The starting design is an antibody Fv, a heavy chain (HC) paired with a light chain (LC), modelled against a transcription initiation protein from Microbacteriaceae. The structures here are computed, not measured, and so is every effect on binding: each is a call drawn from how a structure prediction model rates the interface. Whether any of these designs binds in reality is unknown.

Target sequence: MTHYLISFPSEAMVLSEEDFAIVVDTSHDVVREMRDAGVLVFAGGIDEGTPPVRVGADNAVSTGTYPQTVGLTGGFTVIDVATREEAVQWAARVAAGCRCTQELRAFHPDDLSRP
Starting binder: VH: EVQLVQSGAEVKKPGASVKVSCKASGYTFTSYNMYWVRQAPGQGLEWIGEISPKKGGTNFNEKFKSRATLTVDTSTSTAYLELSSLRSEDTAVYYCARGLYLDYWGQGTLVTVSS VL: DIQMTQSPSSLSASVGDRVTITCKASQNILKYVAWFQQKPGKAPKGLIRSATTLESGVPSRFSGSGSGTDFTLTISSLQPEDFATYYCQQLFAASFTFGQGTKVEIK

Co-folded model of the target and the binder:
């Protein structure tokens, strides 16, 4: 069993406001499908109204992101499945529910990060 | 009332291009994606693509992606479909339709491609 | 692409008949099917969205049912204005495929 990250940046979703409101519901239906299948670890959208900050080990807080992650926006879904083929199939269903192509990444196994 | 009024019928030769217009009224043009669907004589319906008037982003049926261009003019609330490298099998009625649910349709534009 | 197969391709019926049209998706599309009515020379008109939700202004004799892969449009008592071609459409994934249509003709 491997955790996979399914994600898209906000710019990949080309929906007008009224169409987007509908897709909120369709994406939730796919999230429910993943939950009911027992593969869902987490799903959520980045709250873009809360600006990101960098936090140092000394609790120092500064505005902004690393340059490489300025576009780290949009939606994120983490699943736990047996094979990469299964992960691809779920990513395709998330792409349908969100009406946009999804990026798929695998996490390294780490028993400490399991609930 | 919501209305979508399309441009008139076109006759084209193979290899030419056609540009169909769809003028919207009775709603906020930028609040919905515009969808394009065609119907060959005596045949079923086929989705071509969609455009977000506000964001300018597009999605296409892969069948049309290399030949179809979708644009909007928000100042006139008008959407455009341009189809290039026309073939006889492109003979069809072309429709615009509003939003993900296709809740309002234009009257259709017959494009005839013949030698 | 997700294929949408309608049955029957055509049917003949009388005013007052109960008419049932089915649509089968090649994969699970949850509830994301729409039904359209089209009369000759006219644009399609939406009847049902999300498998069961009647579009505004559509008579209550129209109903939709199903989920997953099997979907049904029912006309409980056929009226003269209901003789038309009916299409299902999957709204789950691009290319948002339509069924081939079902022509309902007067007997």
């Amino acid at each position: 069993m491997t955790h996979y990250l399914i994600s898209f940046p906000s710019e990949a979703m080309v929906l007008s406001e009224e169409d987007f409101a509908i897709v909120v519901d369709t994406s939730h239906d796919v999230v429910r499908e993943m939950r009911d299948a027992g593969v869902l670890v987490f799903a959520g959208g980045i709250d873009e109204g809360t600006p990101p900050v960098r936090v140092g080990a000394d609790n120092a807080v500064s505005t902004g992101t690393y340059p490489q992650t300025v576009g780290l926006t949009g939606g994120f879904t983490v699943i736990d499945v047996a094979t990469r083929e299964e992960a691809v199939q779920w990513a395709a269903r998330v792409a349908a529910g969100c009406r946009c192509t999804q990026e798929l990444r695998a996490f390294h196994p780490d028993d400490l990060s399991r609930p | 009332e919501v209305q979508l009024v399309q441009s008139g019928a076109e006759v084209k030769k193979p290899g030419a291009s056609v540009k169909v217009s769809c003028k919207a009224s009775g709603y906020t043009f930028t609040s919905y994606n515009m969808y394009w669907v065609r119907q060959a004589p005596g045949q079923g319906l086929e989705w071509i693509g969609e455009i977000s008037p506000k964001k300018g982003g597009t999605n296409f049926n892969e069948k049309f992606k290399s030949r179809a261009t979708l644009t909007v003019d928000t100042s006139t609330s008008t959407a455009y479909l341009e189809l290039s490298s026309l073939r006889s099998e492109d003979t069809a009625v072309y429709y615009c339709a509003r939003g993900l649910y296709l809740d309002y349709w234009g009257q259709g534009t017959l494009v005839t491609v013949s030698s | 692409d997700i294929q949408m197969t309608q049955s029957p391709s055509s049917l003949s019926a009388s005013v007052g008949d109960r008419v049932t049209i089915t649509c089968k998706a090649s994969q699970n599309i949850l509830k994301y099917v729409a039904w359209f009515q089209q009369k000759p020379g006219k644009a399609p008109k939406g009847l049902i969205r999300s498998a069961t939700t009647l579009e505004s202004g559509v008579p209550s004799r129209f109903s939709g049912s199903g989920s997953g892969t099997d979907f049904t449009l029912t006309i409980s008592s056929l009226q003269p204005e209901d003789f038309a071609t009916y299409y299902c459409q999957q709204l789950f994934a691009a290319s948002f495929t339509f069924g081939q249509g079902t022509k309902v003709e007067i007997k």

Residues are numbered sequentially along each chain. The antibody sits over a patch made of helical segments and the loop from Met13 to Ser16, with target Arg99 near the middle. HC covers the loop and the acidic stretch Glu17, Glu18 and Asp19. Its Asn33 hydrogen-bonds around Val14, Ser16 and Asp19, Tyr35 reaches Asp19 and Arg99, Glu50 forms a salt bridge with Arg99, and Leu100 and Tyr101 pack on Ile22. LC covers the helices beyond: Leu30 and Tyr32 lie against Asp29, Phe92 packs on Val30, Arg93 and Ala96, and Phe96 packs on Arg99.

The first variant has two HC substitutions, aspartate in place of Ser31 and histidine in place of Tyr32. Ser31 pairs backbone to backbone with target Glu18, and Tyr32 packs on the same glutamate. Introducing both into the binder is predicted to lower its affinity for the target by a large margin, so the parent sequence stays as it is. The model does not settle on a pose reliable enough to read new contacts from. An added negative charge beside an acidic stretch is a plausible cause, but the pair cannot be separated here.

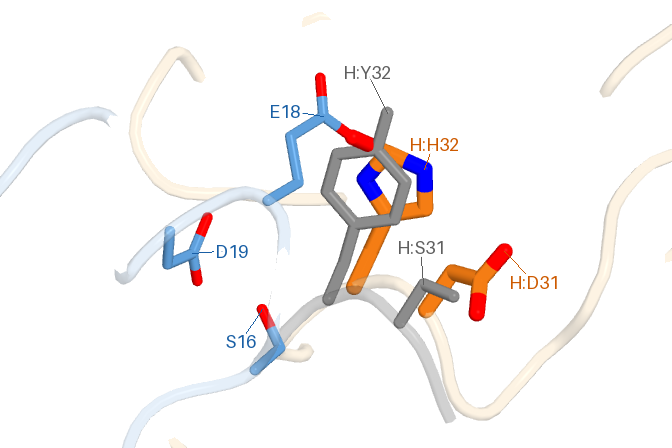
Aspartate in place of HC Ser31 and histidine in place of HC Tyr32, near target Ser16, Glu18 and Asp19; old side chains are gray, new ones orange and target residues blue. In every panel, a dashed line is a polar contact in that particular model; some don't hold up in repeat predictions, and the text doesn't count them.

The next variant combines serine in place of HC Thr58 with tyrosine in place of LC Phe96. Thr58 only grazes target Val14, while Phe96 packs on Arg99. For this pair against the target, the computed verdict is favorable, and both substitutions enter the parent sequence. Ser58 still only grazes Val14. Tyr96 keeps the packing on Arg99 and adds a hydrogen bond to it, although HC Asn33 loses its backbone hydrogen bond to Ser16. The added hydroxyl probably helps, since it brings polarity without giving up the aromatic ring, but the two changes are not tested apart.

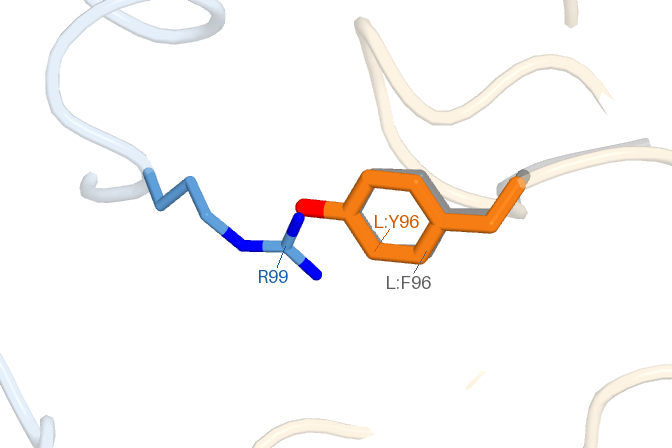
Tyrosine in place of LC Phe96, beside target Arg99.

At HC Tyr35, which now hydrogen-bonds to target Asp19, phenylalanine is substituted. The expected consequence is strongly weakened binding, and the parent sequence is kept. Phe35 holds no lasting contact with the target, and Leu100 gives up its packing on Arg99. Some contacts appear elsewhere: backbone hydrogen bonds from HC Asn33 to Ser16 and from LC Phe92 to Arg99, and packing of LC Ala93 on Ala96. The ring is retained and only the hydroxyl goes, so the lost polar contact is the likely reason.

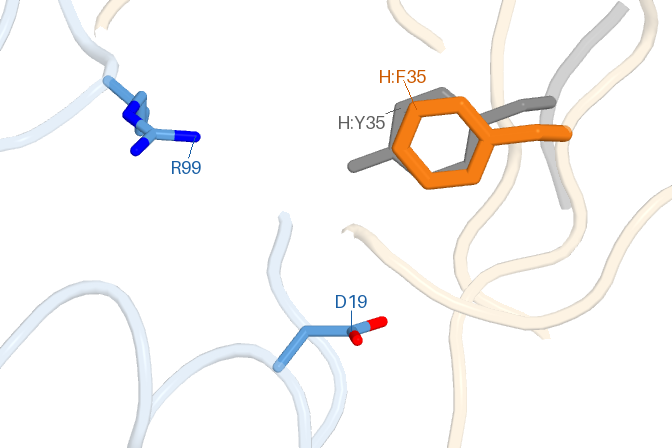
Phenylalanine in place of HC Tyr35, with target Asp19 and Arg99.

Another paired variant has leucine in place of HC Tyr101, which packs on target Ile22, and glutamate in place of LC Phe92, which packs on Val30, Arg93 and Ala96. Introducing the two together is predicted to lower affinity severely, and neither is carried forward. Leu101 still packs on Ile22, and HC Leu100 gains packing on Asp19, but Glu92 keeps only Ala96. Replacing a large aromatic side chain with a charged one on a partly greasy surface may be the main cost, though the loss belongs to the pair.

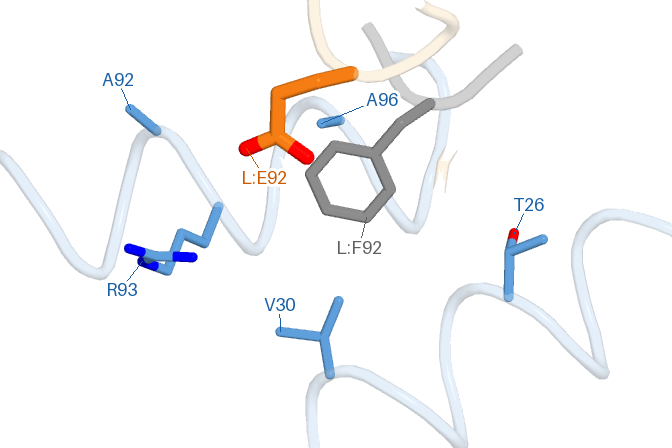
Glutamate in place of LC Phe92, with target Thr26, Val30, Ala92, Arg93 and Ala96.

HC Gly99, in the third heavy-chain loop, makes only slight contact with target Asp19. The variant has isoleucine there. Isoleucine at this position against the target: unfavorable, by the model's estimate, and the parent sequence stands. Ile99 finds no stable contact of its own, and its neighbors suffer: Tyr35 loses its hydrogen bond to Asp19, and Leu100 loses both its backbone hydrogen bond to Asp19 and its packing on Arg99. New hydrogen bonds from the Asn33 backbone to Ser16 and from LC Tyr32 to the backbone of Asp25 do not make up for this. The added bulk probably disturbs the loop.

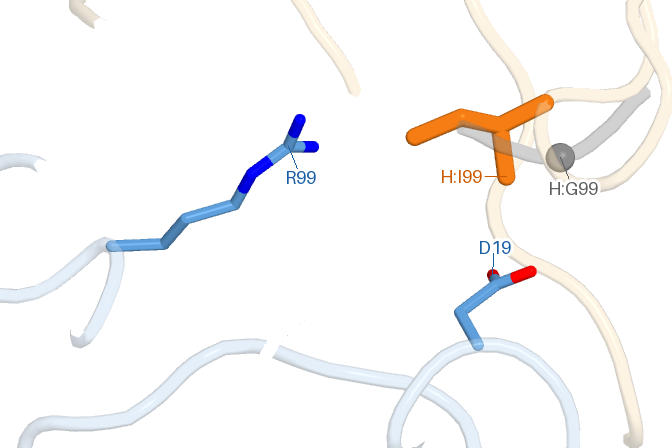
Isoleucine in place of HC Gly99, near target Asp19 and Arg99.

The next variant joins tyrosine in place of HC Ser31, which pairs with the backbone of target Glu18, to isoleucine in place of LC Tyr96, which packs on and hydrogen-bonds to Arg99. The consequence of the pair is weakened binding, as modelled, and the parent sequence is unchanged. Tyr31 keeps the backbone pairing and extends it to Glu17. Ile96 makes only marginal contact with Arg99, although the backbones of LC Ala93 and Ala94 now hydrogen-bond to that arginine. Isoleucine has neither ring nor hydroxyl to offer, which may account for the loss, but the shared test leaves Tyr31 unjudged.

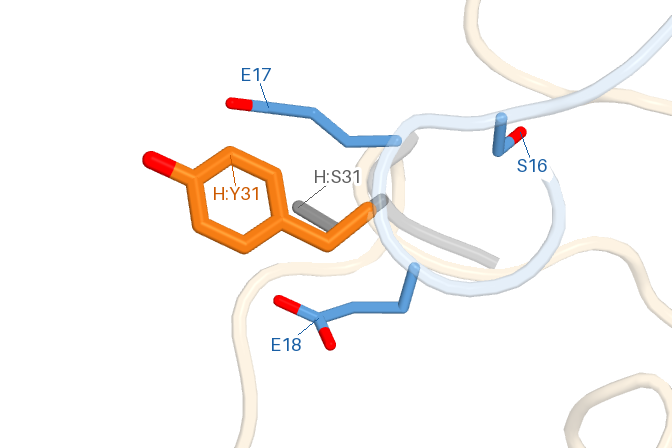
Tyrosine in place of HC Ser31, with target Ser16, Glu17 and Glu18.

HC Gly57 lies at the edge of the interface, just brushing target Val14, and here phenylalanine replaces it. Introducing this substitution is expected to lower affinity greatly, so glycine remains. Phe57 does pack on Val14, and the Asn33 backbone regains its hydrogen bond to Ser16, but Ser52 loses its own bond to Ser16. The large side chain may crowd the polar contacts nearby; the contacts alone do not explain so large a drop.

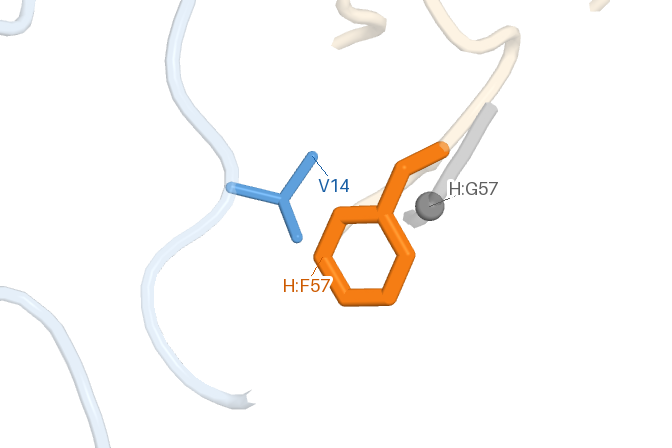
Phenylalanine in place of HC Gly57, beside target Val14.

HC Glu50 forms a salt bridge with target Arg99, and the variant puts proline there. Proline at position 50 against the target is computed to be unfavorable, and the parent sequence holds. Pro50 makes no lasting contact. Around it, Asn33 trades its bonds to the Val14 backbone and, through its own backbone, to Asp19 for others to Ser16 and Asp19; the Tyr32 backbone picks up Ser16, and Leu100 comes off Arg99. Losing the negative charge opposite an arginine is the simplest explanation.

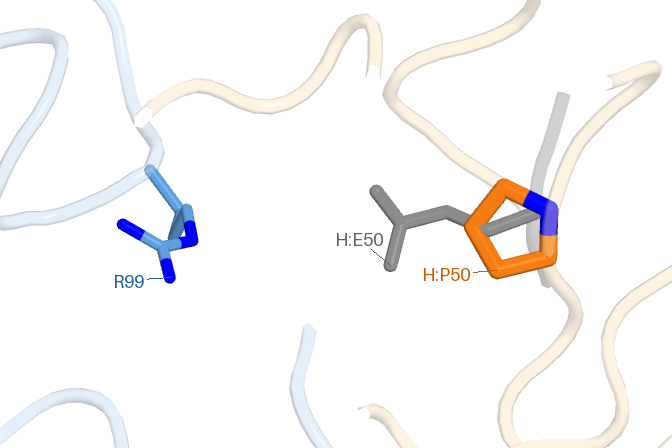
Proline in place of HC Glu50, with target Arg99.

On LC, Leu30 packs on target Asp29, and this variant substitutes serine. The consequence is essentially preserved binding in the prediction; with no gain, the substitution is not carried forward. Ser30 makes only light contact with Glu33 and Arg93. LC Lys31 forms a new salt bridge with Asp29 and Tyr32 packs on Ala96, while Tyr32 lets go of Asp29 and Asn28 loses its backbone hydrogen bond to Arg93. The new salt bridge may offset these losses.

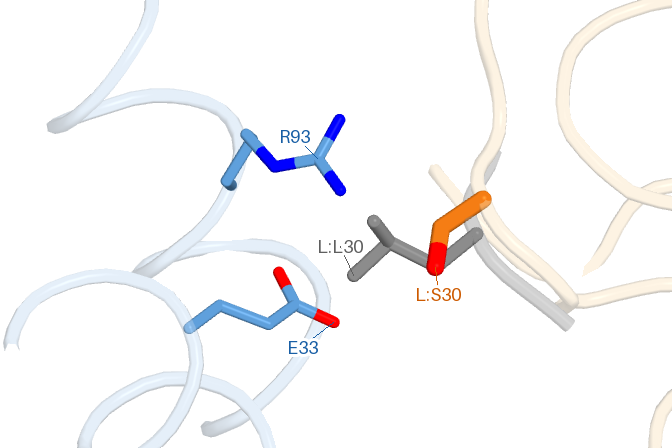
Serine in place of LC Leu30, the old binder laid onto the new pose, with target Glu33 and Arg93.

The same LC Leu30, still packed on target Asp29, is next replaced by asparagine. Introducing asparagine is predicted to lower affinity, and leucine stays. Asn30 gains a hydrogen bond to Glu33 in exchange for the packing on Asp29. The contacts do not clearly say why this falls short.

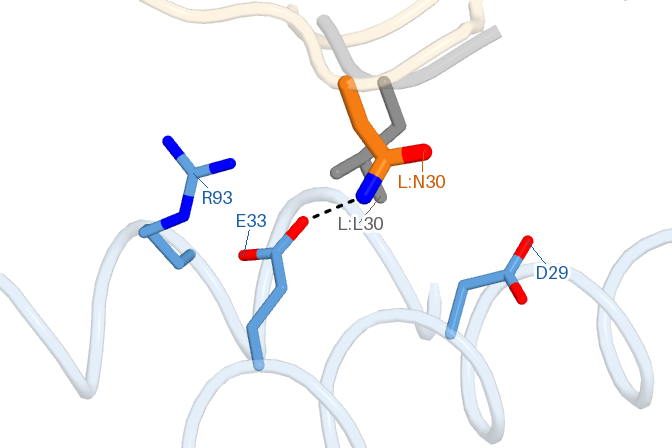
Asparagine in place of LC Leu30, with target Asp29, Glu33 and Arg93.

HC Lys54 forms a salt bridge with target Glu17, and the variant reverses its charge with glutamate. Glutamate at position 54 against the target is modelled as favorable, and it joins the parent sequence. Glu54 packs on Ser16 and hydrogen-bonds to the backbone of Glu17, while Tyr35 loses its bond to Asp19. This is a surprise on charge alone, since an attractive pairing is given up beside acidic residues. The backbone hydrogen bond may compensate, but the contacts do not really explain a gain.

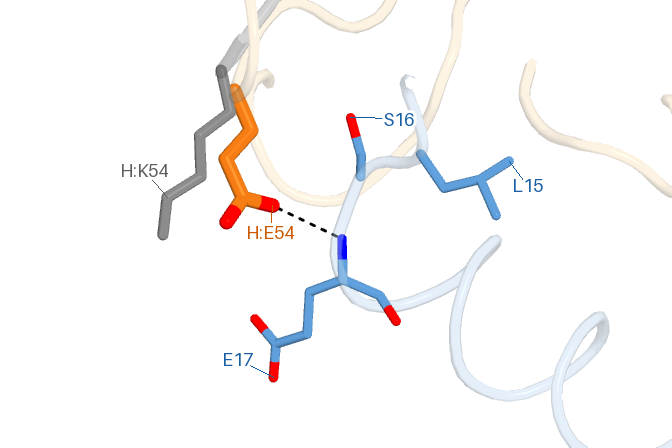
Glutamate in place of HC Lys54, with target Leu15, Ser16 and Glu17.

Aspartate in place of HC Ser31 returns, now with threonine restored in place of HC Ser58. Ser31 pairs with the backbone of target Glu18, and Ser58 only grazes Val14. The expected consequence of the pair is weakened binding, and the parent sequence keeps both serines. Asp31 retains the backbone pairing but sits close to Glu17 and Glu18, Thr58 touches Val14 as lightly as before, and Tyr35 regains its bond to Asp19. Repulsion between like charges is the likeliest cause, though the substitutions are again made together.

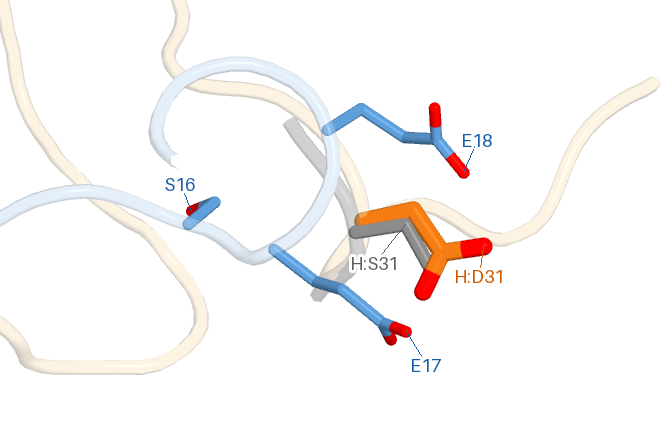
Aspartate in place of HC Ser31, with target Ser16, Glu17 and Glu18.

HC Tyr35, now hydrogen-bonded to target Arg99, is replaced by leucine. Introducing leucine is computed to lower affinity, and tyrosine stays. Leu35 has no steady hold on the target; Leu100 gains packing on Asp19 as Asn33 loses its own. As with phenylalanine here, a side chain that cannot hydrogen-bond probably leaves the arginine poorly served.

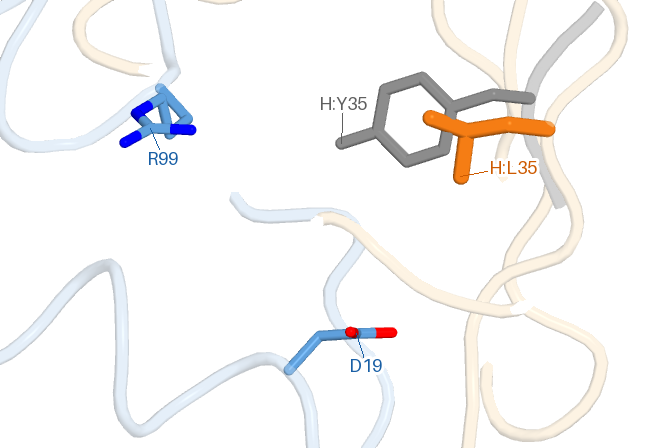
Leucine in place of HC Tyr35, with target Asp19 and Arg99.

LC Tyr32 packs on target Thr26 and Asp29 and hydrogen-bonds to Asp29. The variant has lysine instead. Lysine against this part of the target: unfavorable, according to the prediction, and the parent sequence is retained. Lys32 forms a salt bridge with Asp29 and both packs on and hydrogen-bonds to Thr26. On paper these are good contacts, so the loss of the aromatic ring is the likely cost.

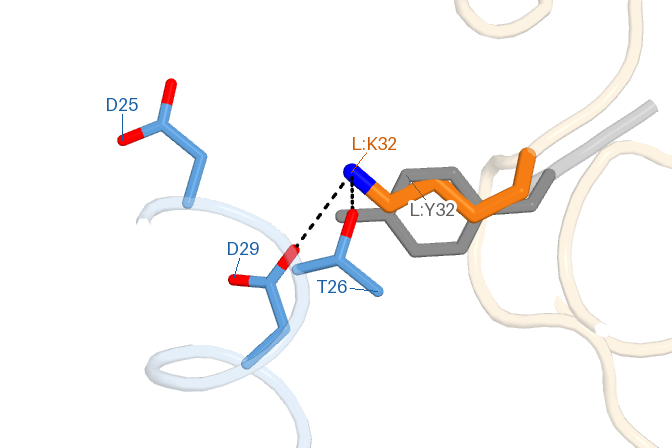
Lysine in place of LC Tyr32, with target Asp25, Thr26 and Asp29.

LC Ala93 makes slight contact with target Ala96, and tyrosine is substituted for it. The consequence is strengthened binding in the model, and Tyr93 enters the parent sequence. It packs on Ala96 and hydrogen-bonds to Arg93, while Leu30 loses its packing on Asp29. A larger side chain with both a ring and a hydroxyl plausibly uses this surface better than a methyl group.

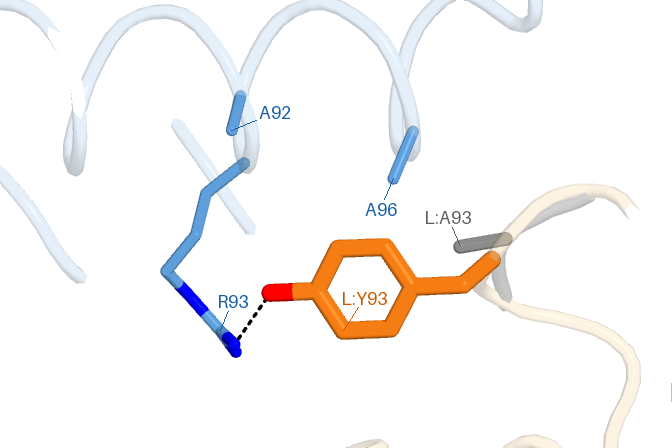
Tyrosine in place of LC Ala93, with target Ala92, Arg93 and Ala96.

LC Tyr96, packed on target Arg99, is replaced by aspartate. Introducing aspartate is predicted to lower affinity, and tyrosine remains. Asp96 does form a salt bridge with Arg99, and Leu30 packs on Asp29 and Glu33, but HC Tyr35 loses its hydrogen bond to Arg99. Charge pairing apparently does not replace the aromatic packing.

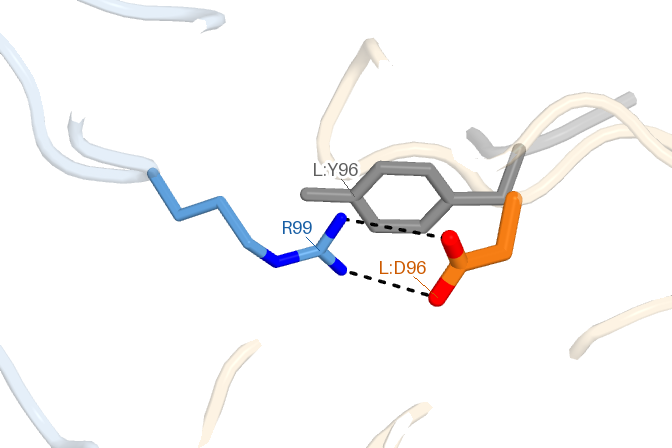
Aspartate in place of LC Tyr96, with target Arg99.

HC Tyr32, which packs on target Glu18, is replaced by histidine, this time alone. Histidine here against the target has no appreciable effect in the prediction, and the parent sequence keeps tyrosine. His32 still packs on Glu18, and LC Leu30 regains packing on Asp29. Another aromatic ring seems to serve about as well.

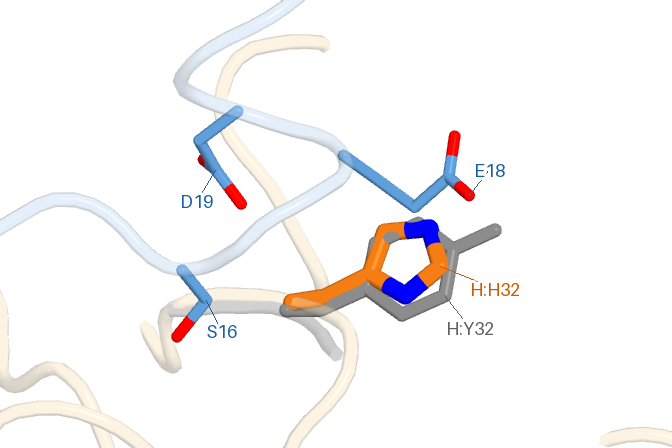
Histidine in place of HC Tyr32, with target Ser16, Glu18 and Asp19.

The best design overall is therefore the parent sequence with HC Ser58, HC Glu54, LC Tyr96 and LC Tyr93, predicted to bind far better than the start.

Final binder: VH: EVQLVQSGAEVKKPGASVKVSCKASGYTFTSYNMYWVRQAPGQGLEWIGEISPEKGGSNFNEKFKSRATLTVDTSTSTAYLELSSLRSEDTAVYYCARGLYLDYWGQGTLVTVSS VL: DIQMTQSPSSLSASVGDRVTITCKASQNILKYVAWFQQKPGKAPKGLIRSATTLESGVPSRFSGSGSGTDFTLTISSLQPEDFATYYCQQLFYASYTFGQGTKVEIK

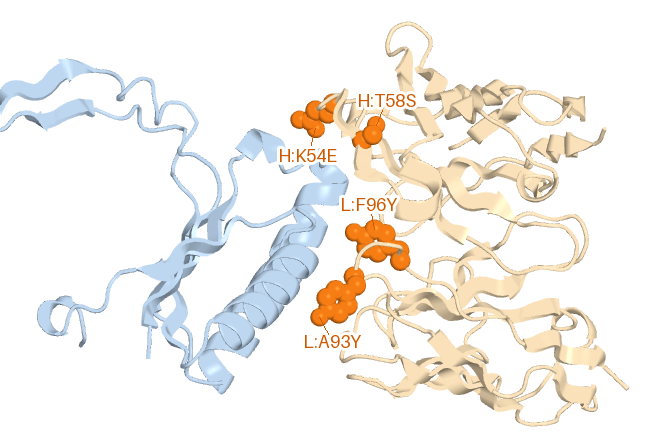
The whole final complex, target pale blue and binder pale orange, with the side chains that differ from the start as orange spheres.

What the predictions favor for this target is an aromatic, hydroxyl-bearing surface around its arginines, with polar contacts along the loop. Near Arg99, HC Tyr35 needs to stay tyrosine, since both phenylalanine and leucine cost affinity. At LC position 96, tyrosine is favored: aspartate is worse despite its salt bridge, while the evidence on phenylalanine and isoleucine comes from paired changes. LC positions 32 and 93 also favor tyrosine, over lysine and alanine respectively. LC Phe92 packs broadly on the helices and is best kept, although glutamate there was only tested alongside another change. HC Glu50 is worth keeping over proline, even though its salt bridge is absent from the final model.

Toward Ser16 and the acidic stretch, HC Asn33 and Ser52 supply hydrogen bonds and are untested by substitution. Position 54 favors glutamate over lysine for reasons the contacts leave open, so it is no license to add acid nearby: aspartate at HC position 31 appears only in losing pairs. HC position 32 accepts tyrosine or histidine, and LC position 30 tolerates serine but not asparagine. Above all, avoid bulk at HC Gly57 and Gly99, where larger side chains are predicted to cost more than any contact they gain.